# Nanobody edits against a Vibrio tetratricopeptide repeat protein

The target was a tetratricopeptide repeat protein from Vibrio, possibly a single domain of it.

Target sequence: MKRALSNKHQFWALHVVATSKQYIGDYDEATSVFIQSQAFATELYLSFSYQHLGKLYVEQGRLKEAESLFNTALNIRKKYDKPLLKASTLKALEGLNALREHGTRSADEP

Starting nanobody: QVQLVETGGGLVQPGGSLRLSCTASGFTFTIVFMTWYRQAPGKQRELVAVIYADDDRTNYTDSVRGRFTISRDNTKNMVYLQMNSLKPEDTAVYYCNVQGDGSWGQGTQVTVSS

Computed backbone of the complex, before any changes:
Amino acid sequence: MKRALSNKHQFWALHVVATSKQYIGDYDEATSVFIQSQAFATELYLSFSYQHLGKLYVEQGRLKEAESLFNTALNIRKKYDKPLLKASTLKALEGLNALREHGTRSADEP
Amino acid sequence: QVQLVETGGGLVQPGGSLRLSCTASGFTFTIVFMTWYRQAPGKQRELVAVIYADDDRTNYTDSVRGRFTISRDNTKNMVYLQMNSLKPEDTAVYYCNVQGDGSWGQGTQVTVSS
């Protein structure tokens, strides 16, 4: 119990730092801090880290990697039966798929 | 379900070397990054090293930079940690992870003591 509470504090503290770096566009530092925070995460808390990492990768145009990170978050959120969190991740995936269609539609299809 | 198996730990004297190995299986996702963490007795788990699958770029916590090297075998879902110039403060249980689920393996004990 006591170690779990301490780990939750560390996770959220680092998660907040990472989102601040993300907001100002410091993507390499944000990524590093999100990964660092995972050392302290419960499995459900990991889904928040993966969702934000996915968003970072979208902002960098790295859509294949973003999809993998969103799917990782989604699988965790399905396991814990969290419908509002699951819906948030599905919406992120929907947005990602729309970006892919625009990026590949005109170049590869006759 | 993801399974992680860490091996290669042991007892070494300061200045020695060890090579840790990790086999990851049971995942269905494209790997984006692979990591090593460690946890010393009475301390919180900490990130040691990360390798990014897209370009094999690496990063390290400051206390191990220049001494530890993370690497991977792209064809076998294996990740390694070469640990040189080991110090007593490197004593910990070492855990690998892939960006898959939140489960941890048993870890491998590294003990650096004279």

The site was mostly helical, with hydrophobic target residues Ile35, Leu53 and Leu69 and charged Glu43, Arg62 and Glu65. Nanobody numbering is sequential rather than antibody-specific. All structures and binding effects were computed, not measured, and may be mistaken.

Each variant was built on and compared with the current lead, initially the starting nanobody. Edited residues belong to the binder.

## The CDR loops and the helical face

The first variant was Thr35Asn + Asp54Phe + Gly102Ala. Asp54 formed a salt bridge with target Arg62, near Glu65; Thr35 grazed target Ile35, and Gly102 target Glu43 and Leu46. A large loss was predicted, and no reliable pose emerged. Removing the salt bridge may have contributed.

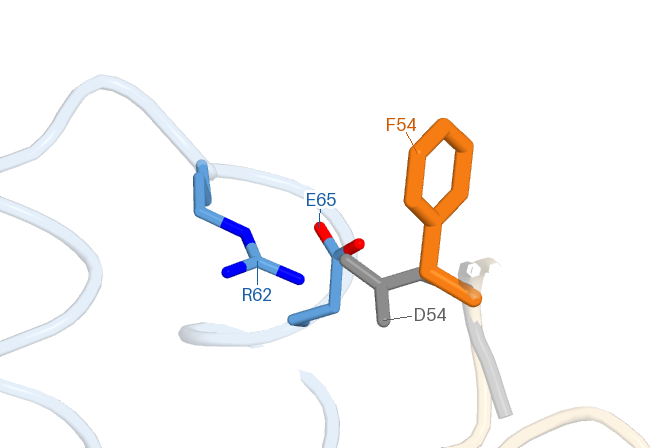
Asp54Phe overlaid on the lead's pose near target Arg62 and Glu65, with the old side chain gray, the new orange and target residues blue. Dashes in these pictures mark polar contacts in a single prediction; the text goes by what most predictions agree on, which may be fewer bonds.

In Phe33Tyr + Gly100Ala + Gly102Asn, Phe33 had rested against target Ile35 and Leu53, while both CDR3 glycines made only marginal contact. The calculation strongly disfavored this variant. Its placement was uncertain, so contacts offered no explanation, although replacing glycines can restrict a loop's shape.

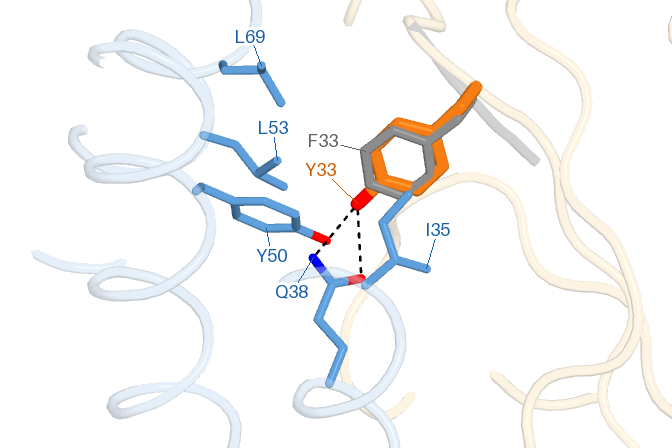
Phe33Tyr among target Ile35, Gln38 and Leu53.

Phe33Asn + Val50Tyr + Asp101Ala changed the same ring, a valine brushing target Ile35, and an aspartate close to the like charge of target Glu43. It was predicted to bind far worse, without a dependable pose. A small polar asparagine would probably cover the hydrophobic patch poorly.

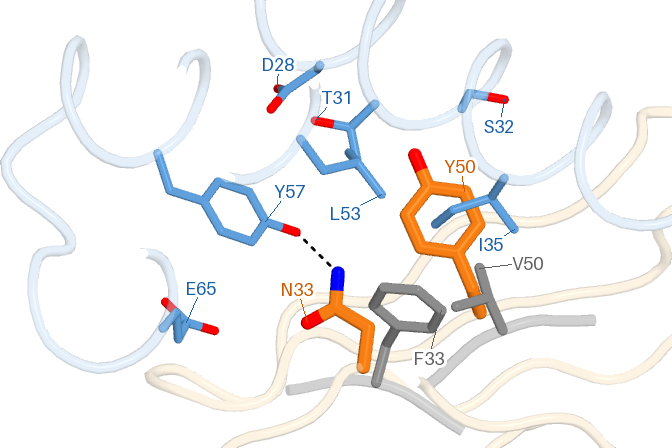
Phe33Asn and Val50Tyr near target Ile35, Leu53 and Tyr57.

Thr35Asp + Asp54Gln + Gly102Asn altered the salt-bridge partner of target Arg62 and two lightly engaged residues. The edits were expected to reduce affinity sharply, and the binder could not be placed reliably. Glutamine, like phenylalanine, lacks the charge to pair with arginine, but positions 35 and 102 had changed in both variants.

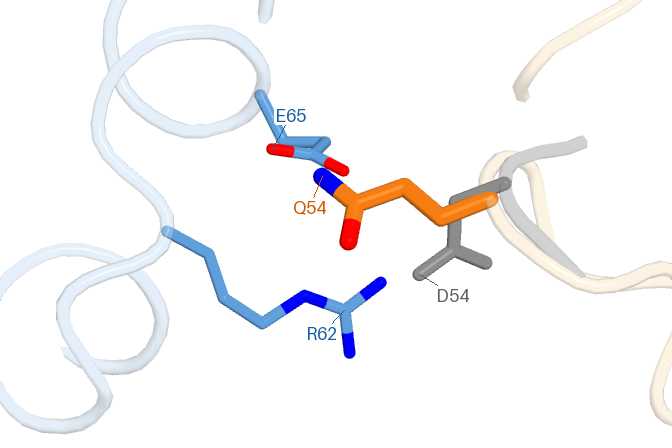
Asp54Gln overlaid on the lead's pose beside target Arg62 and Glu65.

Next came Phe29Arg + Val32Lys + Asp101Tyr. Val32 nestled against target Tyr57, Glu65 and Leu69, Phe29 skimmed target Ser68 and Thr72, and Asp101 lay near target Glu43. The result was a large predicted loss with no settled pose. Despite the nearby glutamate, a long charged lysine may have fitted valine's compact site badly.

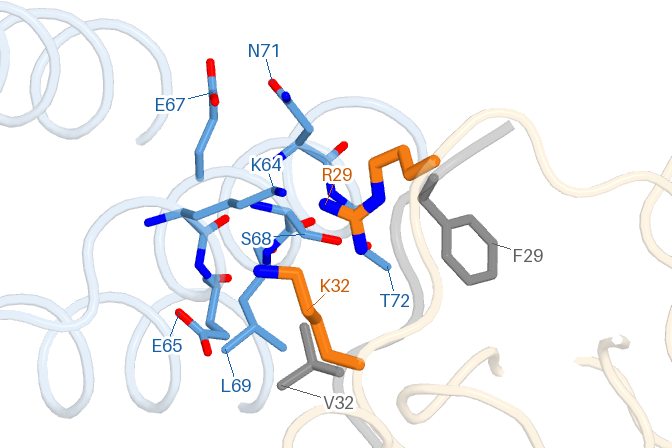
Val32Lys and Phe29Arg overlaid on the lead's pose near target Glu65, Leu69 and Thr72.

Phe33Tyr + Arg57Gln + Asp101Glu edited the ring against target Ile35 and two residues facing like charges, Arg57 near target Arg62 and Asp101 near target Glu43. It was heavily disfavored by the calculation. No trustworthy pose showed why, though glutamate would have kept any repulsion at position 101.

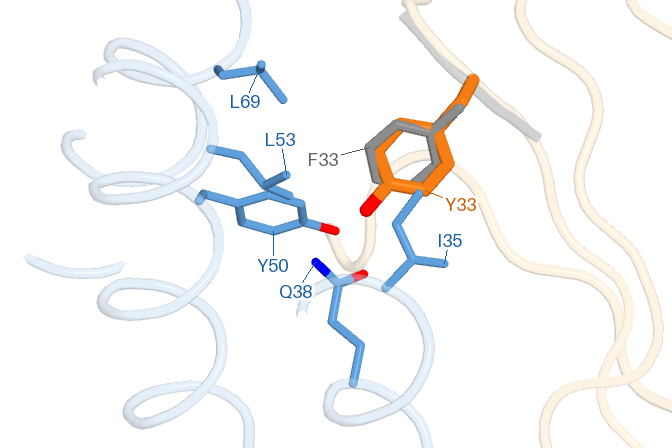
Phe33Tyr overlaid on the lead's pose near target Ile35, Gln38 and Leu53.

## The surface around target Thr31 and Ile35

Phe29Gly + Thr30Ser + Tyr52Leu replaced the lightly engaged Phe29, a threonine whose backbone hydrogen-bonded to target Ser68, and a ring lying on target Thr31 and Ile35. This variant was predicted to bind worse. Ser30 kept the backbone bond, but Gly29 made no consistent contact and Leu52 merely brushed target Tyr57. The lost packing apparently outweighed new contacts from binder Phe33 to target Tyr50 and a salt bridge from binder Arg57 to target Asp28.

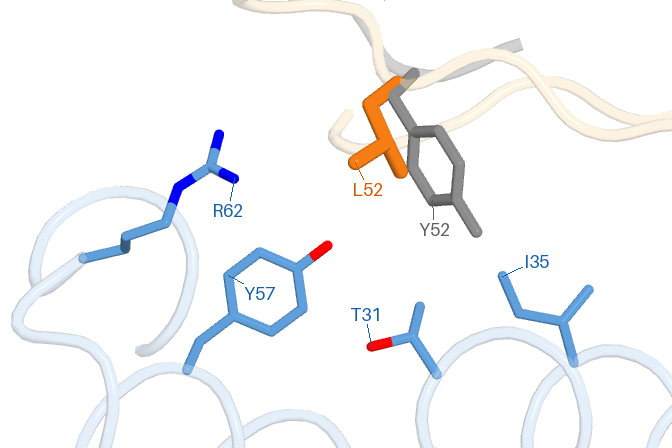
Tyr52Leu near target Thr31, Ile35 and Tyr57.

Phe33Tyr + Tyr52Phe + Asp101Thr changed both rings contacting target Ile35 and the acid near target Glu43. The edits were expected to enhance affinity, and this variant became the current lead. Both rings kept their packing, Tyr33 added a hydrogen bond to target Gln38, and neutral Thr101 only grazed Glu43. The new bond and relieved repulsion were plausible causes, though neither was isolated. The earlier losses with Phe33Tyr thus probably reflected its accompanying edits.

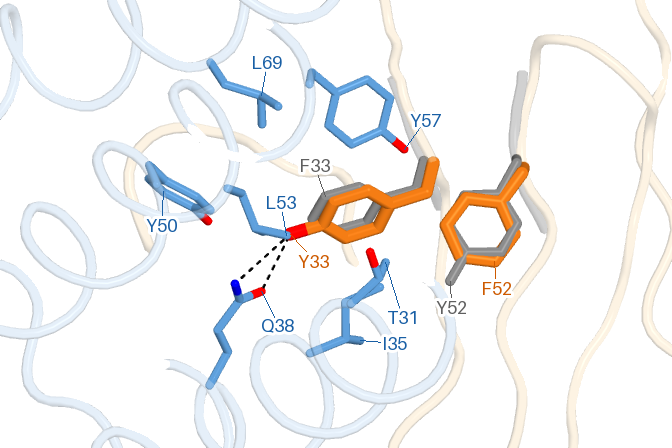
Phe33Tyr and Tyr52Phe around target Thr31, Ile35, Gln38 and Leu53.

Tyr33Ser + Val98Met + Thr101Asn altered that hydrogen-bonding ring and two CDR3 residues that skimmed target Tyr50 and Glu43, respectively. It was predicted to bind much worse, and its pose was unresolved. Serine retains a hydroxyl but probably lacked the reach and packing surface of tyrosine.

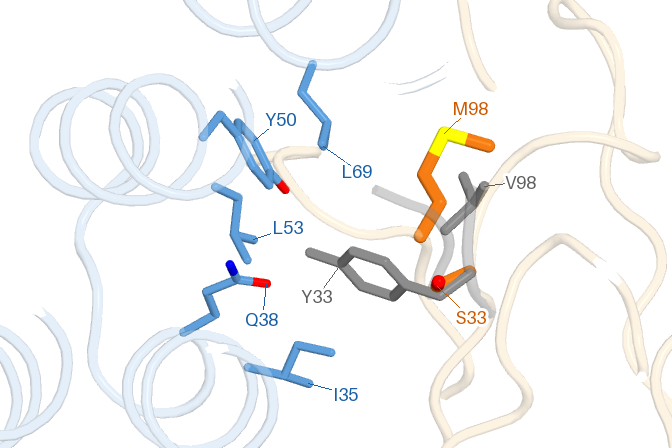
Tyr33Ser and Val98Met overlaid on the lead's pose near target Ile35, Gln38 and Tyr50.

Phe29Leu + Tyr33Ser + Thr101Arg again combined the ring on target Ile35 and Leu53 with two peripheral residues. A steep loss was predicted, with no credible pose. Even a positive charge that might have attracted target Glu43 did not offset the other changes, of which ring removal was the likelier culprit.

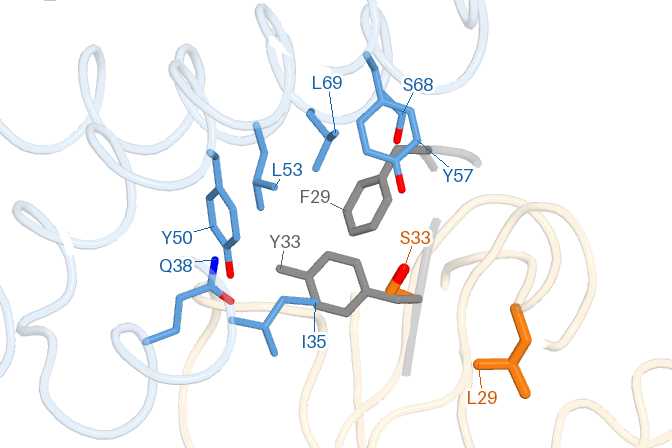
Tyr33Ser and Phe29Leu overlaid on the lead's pose near target Ile35, Leu53 and Ser68.

## The helix bearing target Ser68 and Thr72

In Thr30Asn + Val32Arg + Thr101Asn, the old residues had respectively bonded to target Ser68, contacted target Tyr57, Glu65 and Leu69, and grazed target Glu43. The calculation strongly disfavored the variant and gave no firm placement. Together with Val32Lys, this suggested that position 32 tolerated long cationic side chains poorly.

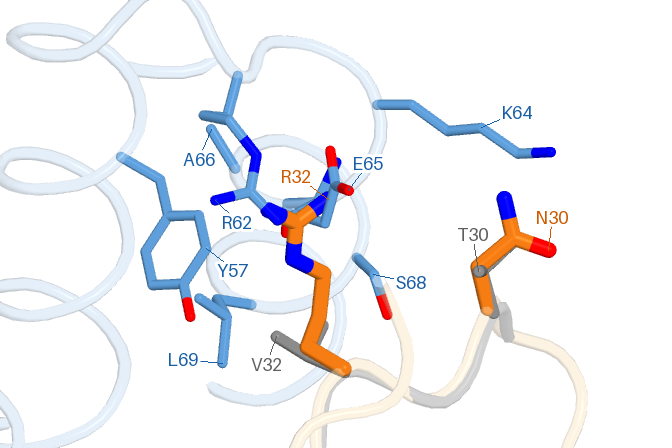
Val32Arg and Thr30Asn overlaid on the lead's pose near target Tyr57, Glu65 and Ser68.

Phe29Leu + Thr30Ile + Gly102Leu edited the backbone partner of target Ser68 and residues only just reaching target Ser68 and Thr72 (Phe29) or Leu46 (Gly102). It was predicted to bind better and became the current lead. Leu29 settled against target Asn71 and Thr72, Leu102 against target Glu43 and Ile76, and Ile30 retained the backbone bond. Extra packing at the edges may have helped.

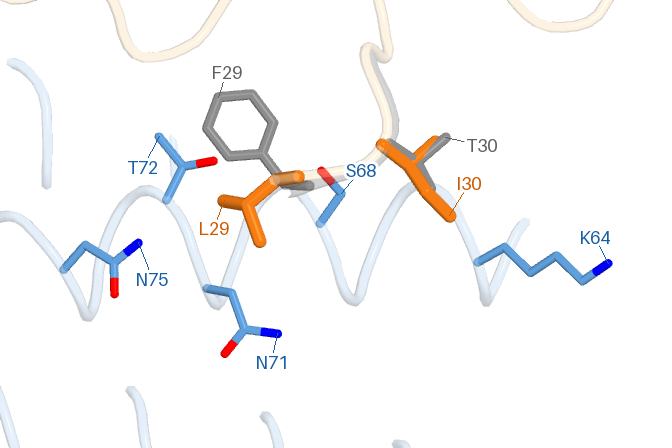
Phe29Leu and Thr30Ile along target Ser68, Asn71 and Thr72.

## CDR3 and the surface around target Tyr50

Leu29Gln + Arg57Tyr + Gly100Trp replaced the leucine on target Asn71 and Thr72, the arginine near target Arg62, and a glycine whose backbone now hydrogen-bonded to target Tyr50. Affinity was expected to be greatly reduced. The binder shifted to another pose, with Trp100 against target Trp12, His15, Phe48 and His52, and binder Tyr57 against target Leu5 and His9. As with Gly100Ala, the original site may have lacked room for a side chain.

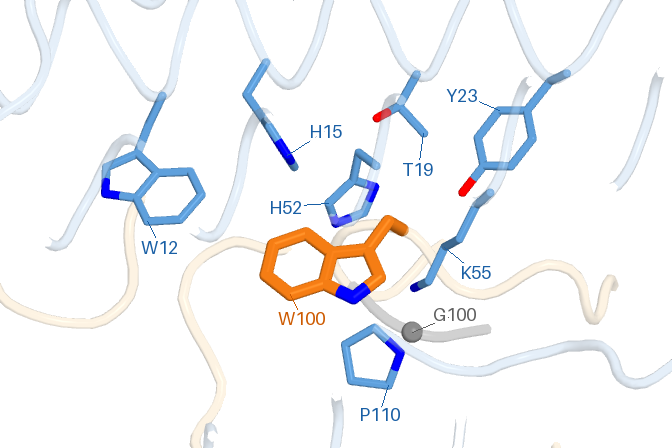
Gly100Trp near target Trp12, His15 and His52, with the lead overlaid on the variant's pose.

Tyr33Trp + Arg57Leu + Gln99His changed the ring bonded to target Gln38, the same arginine, and a glutamine that lay on target Tyr50 and Leu69 and hydrogen-bonded to target Ser68 and Thr72. This gave a large predicted loss. The binder again relocated, bringing Trp33 and His99 against target Trp12. Tryptophan may have been too bulky for the original site, and histidine unable to reproduce glutamine's bonds.

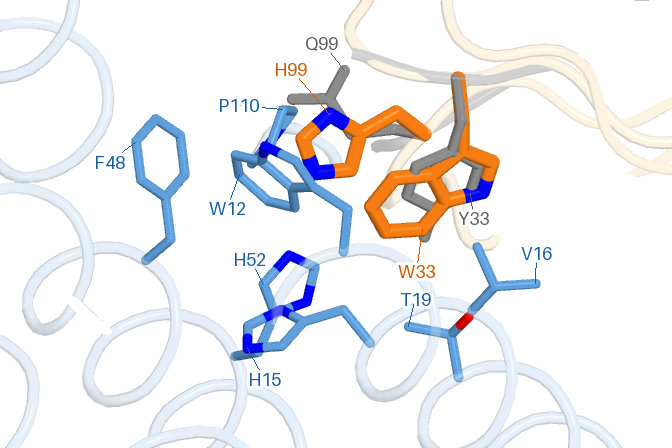
Gln99His and Tyr33Trp near target Trp12, His15 and Phe48, with the lead overlaid on the variant's pose.

## Contacts with target Ile35 and Ile76

In Thr35Ile + Val50Tyr + Leu102Ile, Thr35 had grazed target Ile35, Val50 now sat against it, and Leu102 contacted target Glu43 and Ile76. The variant was predicted to bind far worse. Ile102 preserved those contacts and both other new residues packed against target Ile35, but binder Phe52 lost that contact and Gln99 its bond to target Thr72. Crowding around target Ile35 may have displaced them.

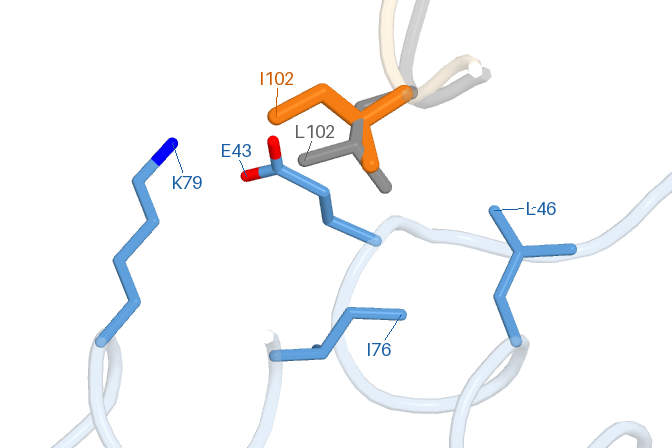
Leu102Ile beside target Glu43, Leu46 and Ile76.

Leu29Phe + Phe52Tyr + Leu102Gly restored starting residues at positions contacting target Asn71 and Thr72, Thr31 and Ile35, and Glu43 and Ile76, respectively. Predicted binding was essentially unchanged, and the current lead was retained. Tyr52 packed as phenylalanine had and Phe29 still met target Asn71, while Gly102 made little contact and Gln99 lost its bond to target Thr72. The contacts did not explain the tie, which cautioned against crediting the two leucines alone for the earlier predicted gain.

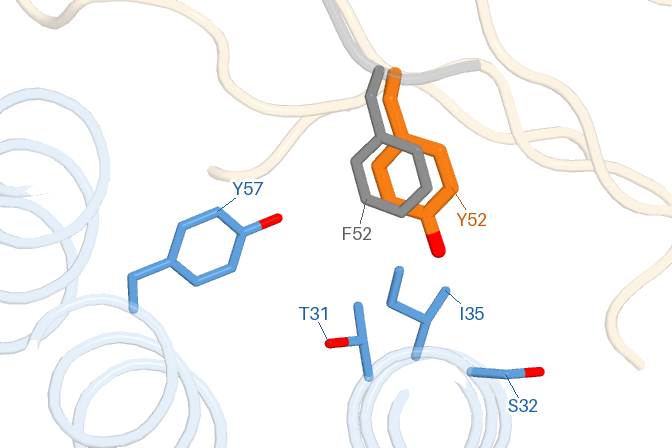
Phe52Tyr near target Thr31, Ser32 and Ile35.

## The complete interface

The best design carried Phe29Leu + Thr30Ile + Phe33Tyr + Tyr52Phe + Asp101Thr + Gly102Leu. It had a confidently modelled interface and was predicted to bind better than the starting nanobody.

Final sequence: QVQLVETGGGLVQPGGSLRLSCTASGFTLIIVYMTWYRQAPGKQRELVAVIFADDDRTNYTDSVRGRFTISRDNTKNMVYLQMNSLKPEDTAVYYCNVQGTLSWGQGTQVTVSS

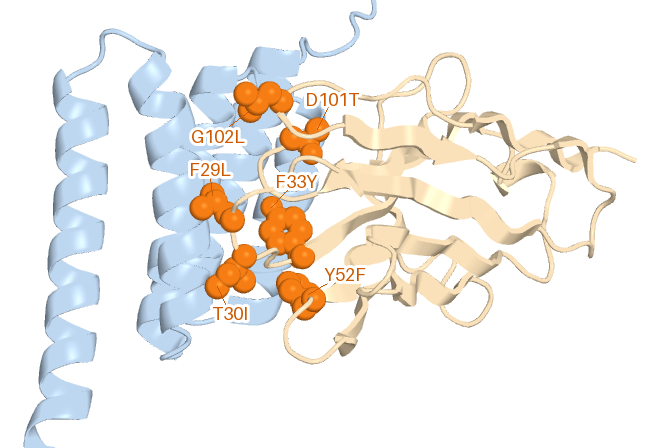
The final complex, with the target pale blue, the binder pale orange and side chains that differ from the start as orange spheres.

Because edits always came in groups, preferences at single positions remained inferences. The predictions favored covering target Ile35 with aromatic rings: tyrosine at binder position 33, which also reached target Gln38, and phenylalanine or tyrosine at 52. Binder framework residues Tyr37, Gln44 and Leu47 also made contact but were never varied.

The favored designs kept compact binder valines at 32 and 50, Asp54 opposite target Arg62, Gln99 for hydrogen bonding, and glycine at 100. They had neutral threonine at 101, near target Glu43, and isoleucine at 30, which bonded through its backbone. Leucines at 29 and 102 added packing but appeared dispensable.

The predictions argued against removing or enlarging the ring at 33, placing long positive side chains at 32, replacing Asp54, Gln99 or Gly100, and adding bulk at binder positions 35 and 50.